# Shaping a minibinder against an Enterococcus durans protein

The target is an Enterococcus durans protein containing a putative pyridoxamine 5'-phosphate oxidase domain. Its binding site combines the N-terminal tail, a helical patch, and several strands with adjoining loops.

Target sequence: MAFLPPNKTKAEELLLANNLHPHSNYILASSRMNPVAKSATWLFLSARTSIITNLFEKPYCLVFIKDKIVAIKISGKASVTTYNKSDITNFSVKDGLNSTLIIDFLYRGEPISFYTHKNAGYRIAYSAENLKKLEMDSWQGYLRETE

Starting minibinder, 82 residues: SEELLDQLLFAVHRLSMRIEEPPPILIESLKLISKIVKKANKEGVKDEKDIKEIKKILKSVKKLVKNKEIKKMIKVILKMLS

Co-folded model of the target and the binder:
């Protein structure tokens, strides 16, 4: 089943449905498997890796707010995860392959990872524009304020 | 429709994040991409900018993967996009 990324209208409806006001502070991203879980999965069930990778790699709308990061899952059953800034350490953003960014942080000591695309197609151009704005303010300060 | 190109672009970006995964994961991703390309061709989808970007990503993945079957699958998909 091919995933159709949400357009700006649907993305902002998703934010509003979760009592979040869109201020060009949200992007389309995908979750990445935890490095520890990935190593265990690879060693244990290499033939099943594609099934397990798909379980952990899900599309999200990531919202960056002064005091929290909110991850809104947009495939399957919708769910919302809130990462309070006080529980976040080691926030980093690194270039990936093919014009991607990798967003990593520790939440209560546990590694959390996402990736996003710097070069978006027409439908998700809003995400690329919001990404540029996040880069301009150090990701709502997370790059400067979490070690 | 244009939604097919949006789905295809997302799928090839996801493929590029999976380059270091075991071959079965890449093959599954490429089968999905192939299905979308076939459907886009049937519908006469024409956005040259999106197709150029999709081909750029696929060429990059082809260059970086070492598995010959995966390279062959990417080559077939690139021909379908011509």
């Amino acid at each position: 089943m091919a995933f159709l990324p949400p357009n700006k209208t649907k993305a902002e409806e998703l934010l509003l449905a979760n009592n979040l006001h869109p201020h060009s502070n949200y992007i389309l991203a995908s979750s990445r498997m935890n490095p520890v879980a990935k190593s265990a999965t690879w060693l244990f069930l290499s033939a099943r890796t594609s099934i397990i990778t798909n379980l952990f790699e899900k599309p999200y709308c990531l919202v960056f707010i002064k005091d929290k990061i909110v991850a809104i899952k947009i495939s399957g059953k919708a769910s919302v995860t809130t990462y309070n800034k006080s529980d976040i350490t080691n926030f980093s953003v690194k270039d990936g392959l093919n014009s991607t960014l990798i967003i990593d942080f520790l939440y209560r000591g546990e590694p959390i990872s996402f990736y996003t695309h710097k070069n978006a197609g027409y439908r998700i151009a809003y995400s690329a524009e919001n990404l540029k704005k996040l880069e301009m303010d150090s990701w709502q300060g997370y790059l400067r304020e979490t070690e | 429709s244009e939604e097919l190109l949006d789905q295809l672009l997302f799928a090839v970006h996801r493929l590029s994040m999976r380059i270091e995964e075991p071959p079965p994961i890449l093959i599954e991703s490429l089968k999905l991409i192939s299905k979308i390309v076939k459907k886009a061709n049937k519908e006469g989808v024409k956005d040259e900018k999106d197709i150029k970007e999709i081909k750029k990503i696929l060429k990059s993945v082809k260059k970086l993967v070492k598995n010959k079957e995966i390279k062959k699958m990417i080559k077939v998909i690139l021909k379908m996009l011509s």

All structures and changes in binding described here are computed, and none is confirmed by measurement.

The binder's helix 1 runs from the target's tail (A2, F3, L4) toward target E57 and Y115. Helix 2 meets target A2, T49 and S50, while helix 3 reaches target N98. Each mutant is made from, and compared with, the best design so far, called the working design.

## The rim and the charged patch

We begin with P24->E/D50->H. Binder P24, in helix 2, has no persistent contact, and D50, in helix 3, only grazes target G121. After these replacements, the binder is predicted to gain affinity over the starting design.

E24 still has no lasting partner, while H50 brushes target G121 and Y122. Such light contacts do not explain the gain. Both replacements enter the working design.

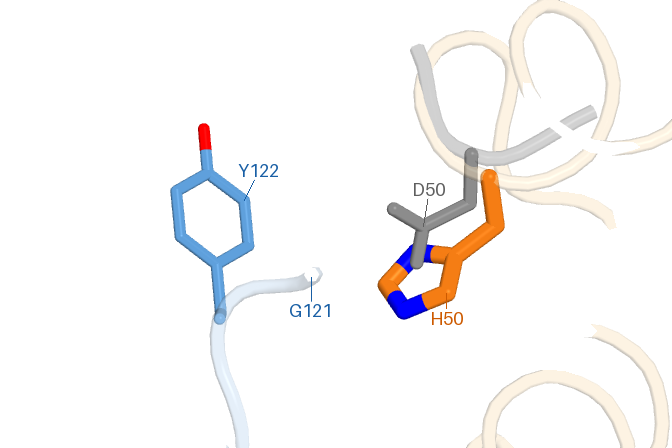
Binder D50->H beside target G121 and Y122, with the old side chain gray, the new one orange and target residues blue. Throughout, dashed lines are the polar contacts of just the one model drawn; a bond that most other predictions lack is treated as absent in the text.

In R14->G/E21->D, binder R14 of helix 1 starts out salt-bridged to target E57, while loop residue E21 pairs with target K38 and rests on W42. With these replacements, predicted binding holds about steady, so the working design stays.

G14 scarcely reaches the target, but D21 keeps the bridge to K38, and binder F10 gains packing against target P5, L28 and H117. That packing may offset the missing arginine.

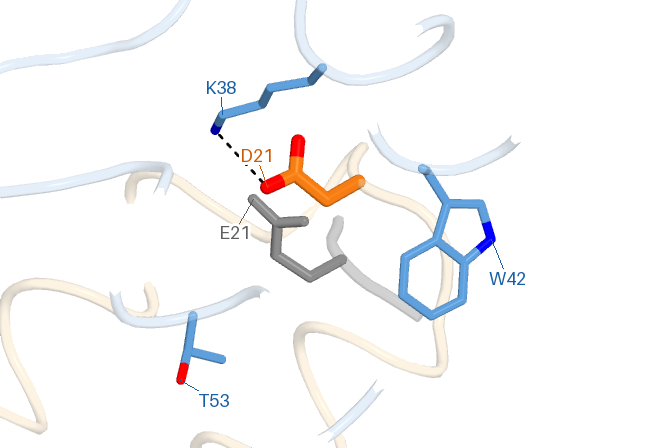
Binder E21->D beside target K38, W42 and T53.

## Along helix 1

Consider Q7->M/M17->N. Binder Q7 hydrogen-bonds to the backbone of target A2 and lies against A2 and L4, while binder M17 rests on target T100 and Y115. Relative to the working design, predicted affinity is lowered.

M7 preserves the packing without the hydrogen bond, and N17 keeps only Y115. Binder E21 also comes near the like-charged target E57. Any of these changes could contribute, and the mutant is dropped.

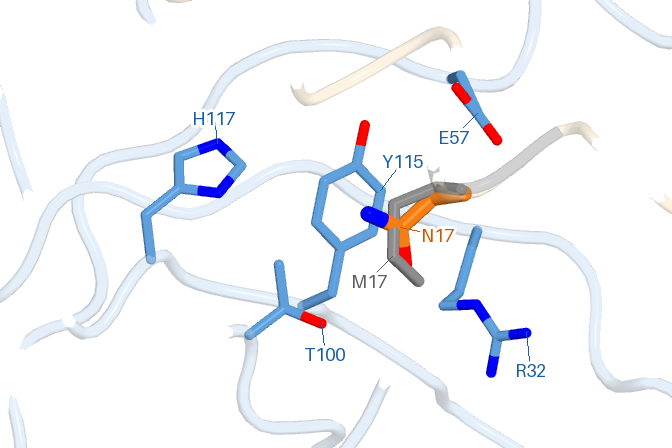
Binder M17->N among target T100, Y115 and H117.

Next comes L9->T/M17->L, where binder L9 skims target G121 and M17 contacts target T100 and Y115. This mutant's computed binding is far weaker than that of the working design.

No reliable bound arrangement emerges, so contacts cannot explain the loss. Threonine favors helices less than leucine does, but its effect cannot be separated from that of L17.

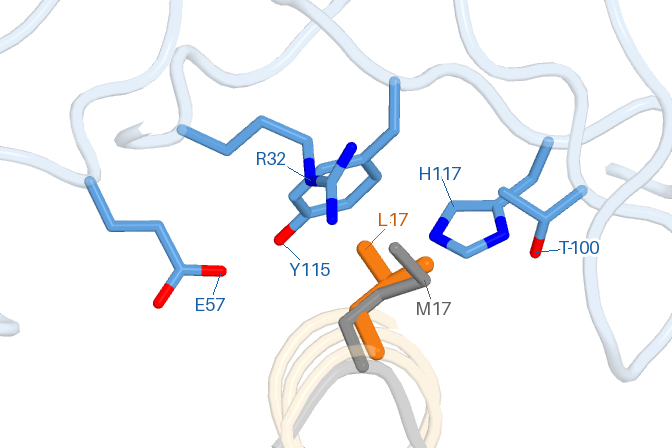
Binder M17->L, laid onto the working design's pose, near target T100 and Y115.

E3->P/L9->I replaces binder E3, which touches target L4 and forms a salt bridge with R123, along with the lightly engaged L9. As I read the prediction, this is a loss for binding.

P3 still meets L4 but cannot pair with R123, and I9 has no regular contact, although binder F10 picks up target L28. The lost charge pair may matter, as may a beta-branched residue at position 9.

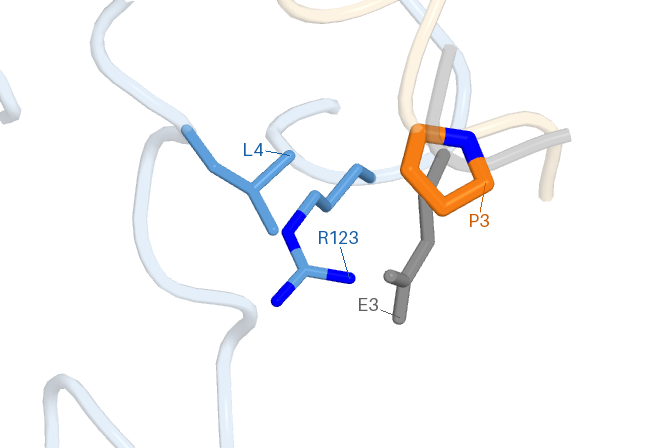
Binder E3->P beside target L4 and R123.

## Where helices 1 and 3 meet the target

R18->E/I57->Q alters binder R18, which hydrogen-bonds to target N54 and pairs with target E57, and binder I57, which leans on target N98 from helix 3. Relative to the working design, the pair greatly weakens the modelled association.

The binder cannot be placed with confidence. Plausibly E18 repels the target's glutamate, while glutamine makes a hydrophobic position polar.

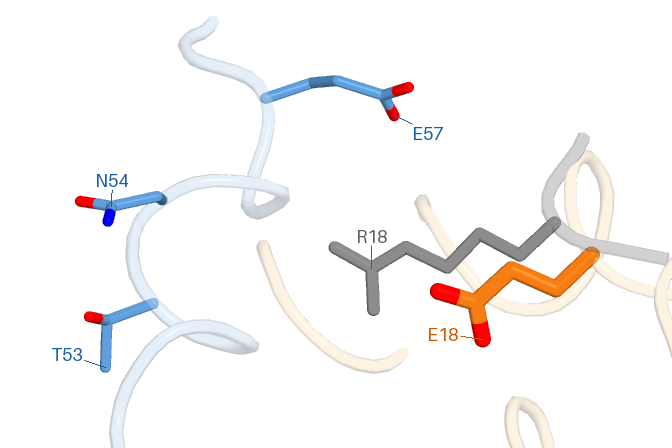
Binder R18->E near target T53, N54 and E57.

In S16->N/E53->T, binder S16 of helix 1 barely reaches target N98, and E53 of helix 3 just brushes target N119. After these replacements, the binder is expected to gain affinity over the working design.

N16 hydrogen-bonds to target N98, T100 and the L97 backbone. Binder T53 settles against target N119 and binder L9 against target A120, though R14 loses its salt bridge. The longer amide probably reaches polar groups that serine cannot, but T53 may share the credit. Both are carried forward.

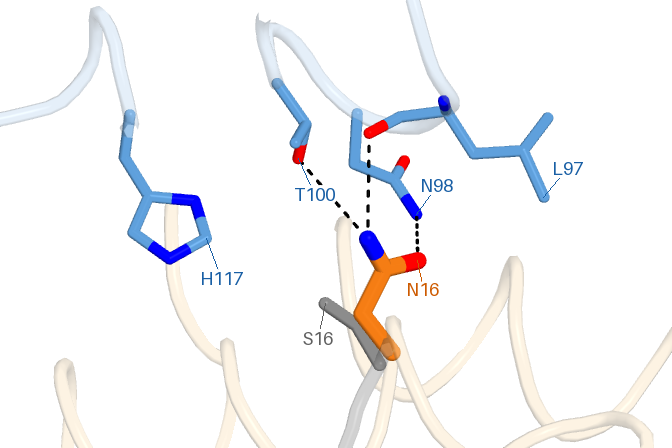
Binder S16->N among target L97, N98, T100 and H117.

## The target's tail and polar side chains

Q7->I/R14->G removes binder side chains that hydrogen-bond to the target's backbone, Q7 at A2 and R14 at E57. With this pair, predicted binding weakens sharply.

I7 lies against target A2, F3 and L4 without a hydrogen bond, and G14 hardly makes contact. Binder L9, I36 and T53 also lose packing. Since G14 was tolerated earlier, suspicion falls on I7, although the accompanying residues differ.

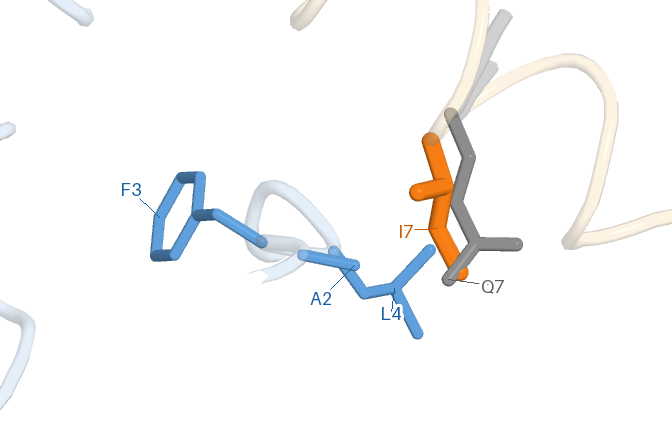
Binder Q7->I beside target A2, F3 and L4.

Consider Q7->I/N16->S, which changes the binder's hydrogen-bonding partner for target A2 and its partner for target L97, N98 and T100. Computed affinity falls far below that of the working design.

There is no dependable model of this complex. Earlier designs docked with S16, which again suggests that isoleucine is a poor substitute for Q7.

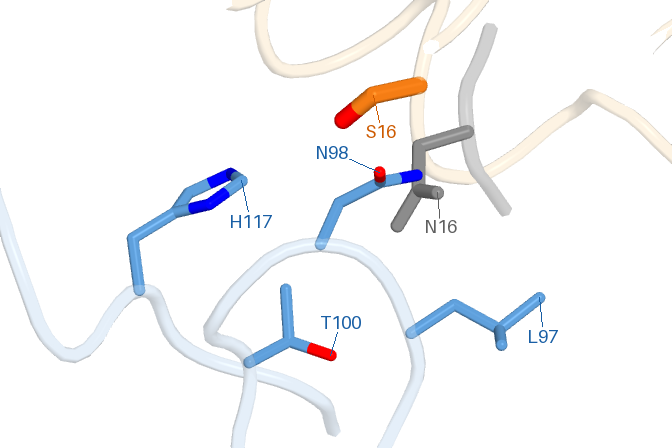
Binder N16->S near target L97, N98 and T100.

R18->E/E21->D concerns the salt bridges from binder R18 to target E57 and from binder E21 to target K38. This mutant's predicted binding is weaker than that of the working design.

D21 keeps its bridge, whereas E18 puts a negative charge beside E57. Binder N16 also loses its bond to the target's L97 backbone. Repulsion is the likelier cause, given that D21 appeared earlier without a net penalty.

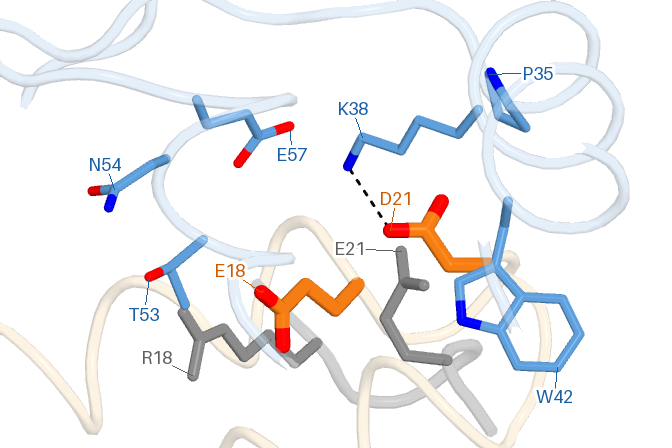
Binder R18->E/E21->D near target K38, W42, N54 and E57.

## The target's strands and helical patch

In M17->Y/I25->Y, binder M17 starts against target R32, T100, I102 and Y115, and I25 of helix 2 against target W42 and S50. The way I see it, the prediction is a large loss for binding.

Y17 hydrogen-bonds to T100 but gives up R32 and I102, while Y25 meets target W42, I52 and T53. Hydrogen bonds from binder H13 to target H117 and from binder N16 to target T100 disappear. The bulky rings may displace their neighbors.

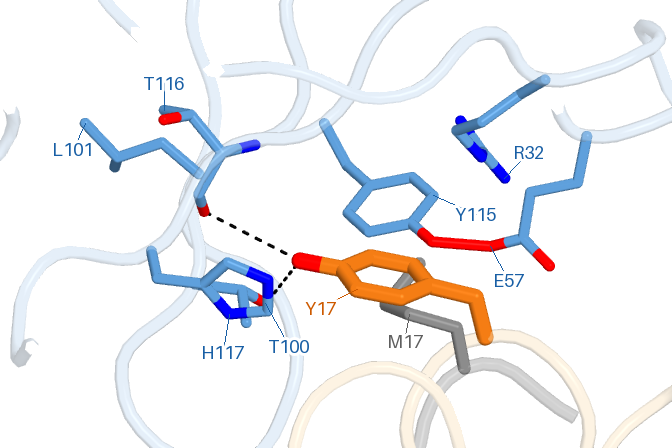
Binder M17->Y among target R32, T100, Y115 and H117.

H13->Y/S60->A changes binder H13, which packs against and hydrogen-bonds to target H117, and S60 of helix 3, which hydrogen-bonds to target N98. Relative to the working design, the computed association is greatly weakened.

Y13 stays against H117 and bonds to the backbone of target N119, but the original hydrogen bonds are gone, as is packing by binder L9 and T53. The new bond apparently cannot compensate, and either replacement could be responsible.

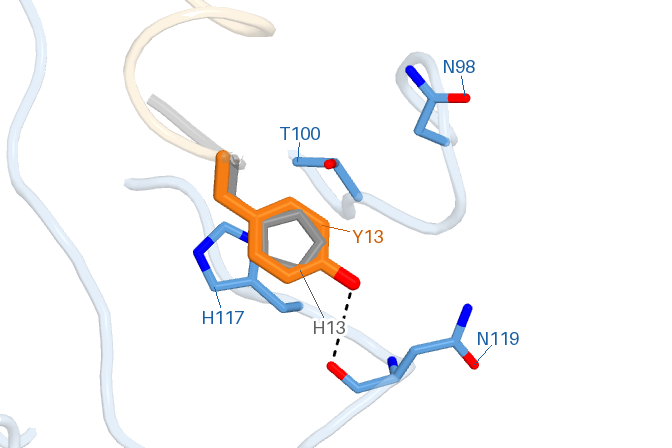
Binder H13->Y near target N98, H117 and N119.

## Helices 1 and 2 across the site

In E3->L/L32->A, binder E3 begins on target L4 and paired with R123, while L32 of helix 2 covers target A2. After these replacements, the binder shows a predicted loss in affinity against the working design.

L3 touches L4 and R123 without a salt bridge, and A32 falls short of the target. Lost charge pairing and thinner packing around the tail are both plausible causes.

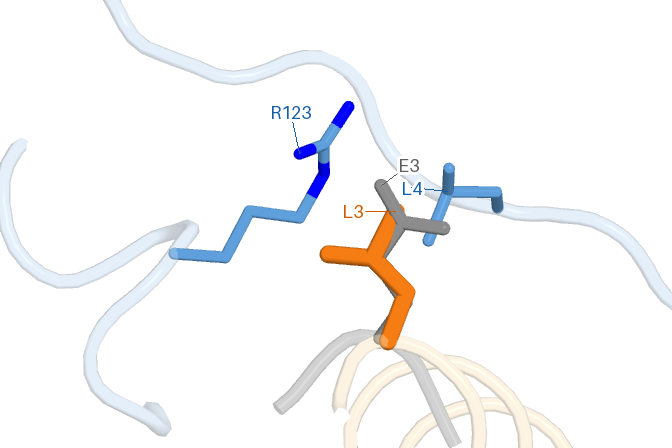
Binder E3->L beside target L4 and R123.

E3->R/R14->E reverses the charges of binder E3, the partner of target R123, and binder R14, which bonds to the backbone of target E57. With this exchange, modelled binding weakens severely.

No trustworthy pose is found. Net charge is unchanged, but each new side chain would face a like charge in the former arrangement, so charge placement probably matters.

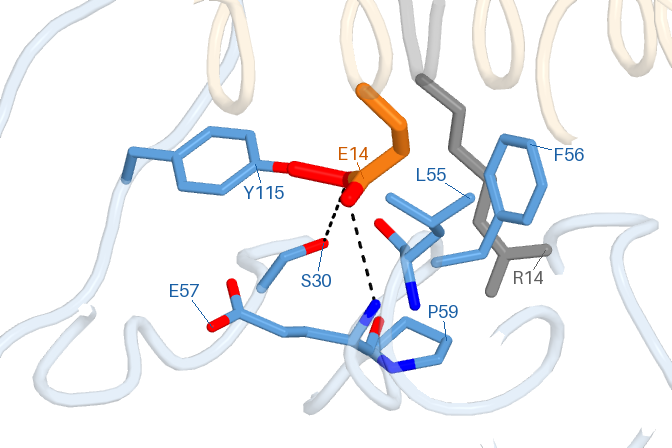
Binder R14->E near target E57, P59 and Y115.

Consider R14->Y/P23->D. Binder R14 bonds to the target's E57 backbone, and P23, at the start of helix 2, has no stable target contact. Relative to the working design, expected affinity is much lower.

The binding geometry is too uncertain to give a reason. Tyrosine may fit poorly beside E57, or proline may help set the turn between the helices.

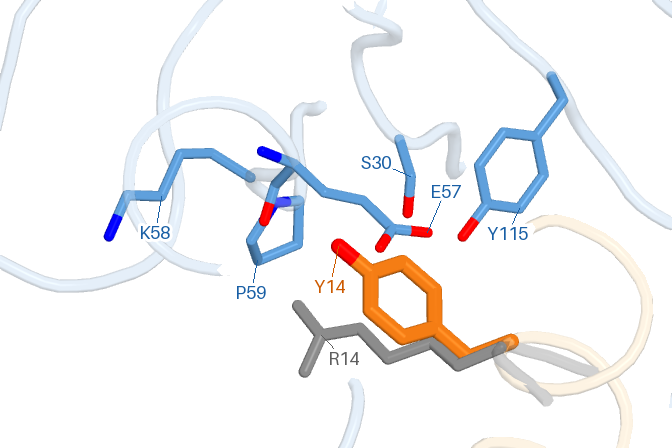
Binder R14->Y, laid onto the working design's pose, near target E57, P59 and Y115.

Q7->L/N16->Y replaces the binder amides that bond to target A2 and to the target's L97, N98 and T100 patch, respectively. Binding of this mutant is predicted to be far weaker than that of the working design.

The complex cannot be modelled reliably. Leucine's side chain cannot hydrogen-bond, and tyrosine is probably too large to mimic asparagine.

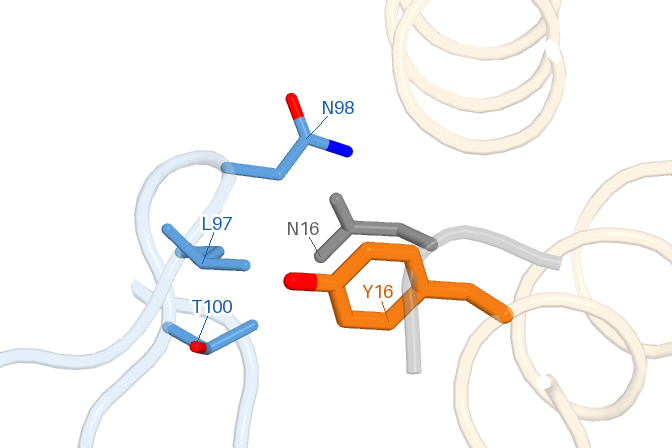
Binder N16->Y near target L97, N98 and T100.

M17->G/L32->M changes binder M17, lying against target R32, T100, I102 and Y115, and binder L32, lying against target A2. I read this pair as a predicted gain for binding.

G17 only skims the target, and M32 keeps the A2 contact. Binder L9 shifts from target A120 to Y122, binder F10 gains target I124, and binder H13 now bonds to target H117 through its own backbone. Binder E3 loses its salt bridge. Removing the side chain at 17 may let helix 1 settle in a way that asparagine, leucine and tyrosine do not, though M32 could also contribute. Both replacements are kept.

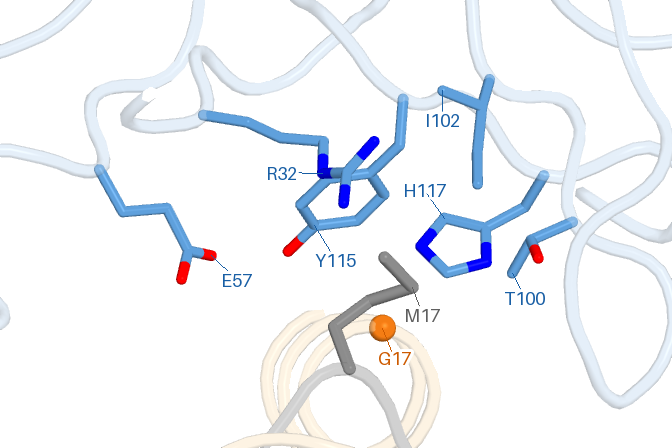
Binder M17->G among target R32, T100, I102, Y115 and H117.

## The whole interface

The best design overall carries S16->N/M17->G/P24->E/L32->M/D50->H/E53->T and is predicted to bind far better than the start, with a confidently modelled interface.

Final sequence: SEELLDQLLFAVHRLNGRIEEPPEILIESLKMISKIVKKANKEGVKDEKHIKTIKKILKSVKKLVKNKEIKKMIKVILKMLS

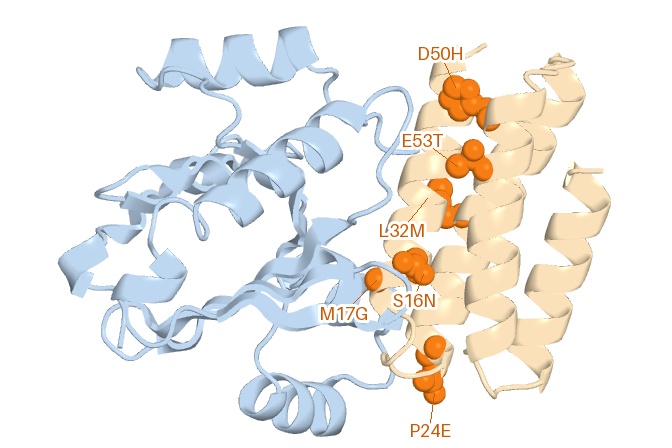
The final complex, with the target pale blue, the binder pale orange and side chains that differ from the start as orange spheres.

Because replacements came in pairs, preferences at single positions remain inferences. The predictions favor an interface carried by helix 1, with amides at binder positions 7 and 16 for the target's A2 backbone and N98, and histidine at 13 against target H117. Hydrophobic binder L9 and F10 cover target Y122, F3, P5 and I124. Glycine is favored at 17, at least alongside methionine at 32.

They also favor complementary charges, with binder R14 and R18 facing target E57 and an acidic residue at 21 facing target K38, although R14 is dispensable in one pairing. Around this center, binder I25 packs against target W42, binder M32 and I36 against target A2, and binder H50 and T53 against target Y122.

The predictions disfavor acidic residues facing target E57, a positive charge facing target R123, and hydrophobic substitutes for binder Q7. They also count against mutants that place a bulky tyrosine at binder position 13, 14, 16, 17 or 25, even where the ring makes new contacts.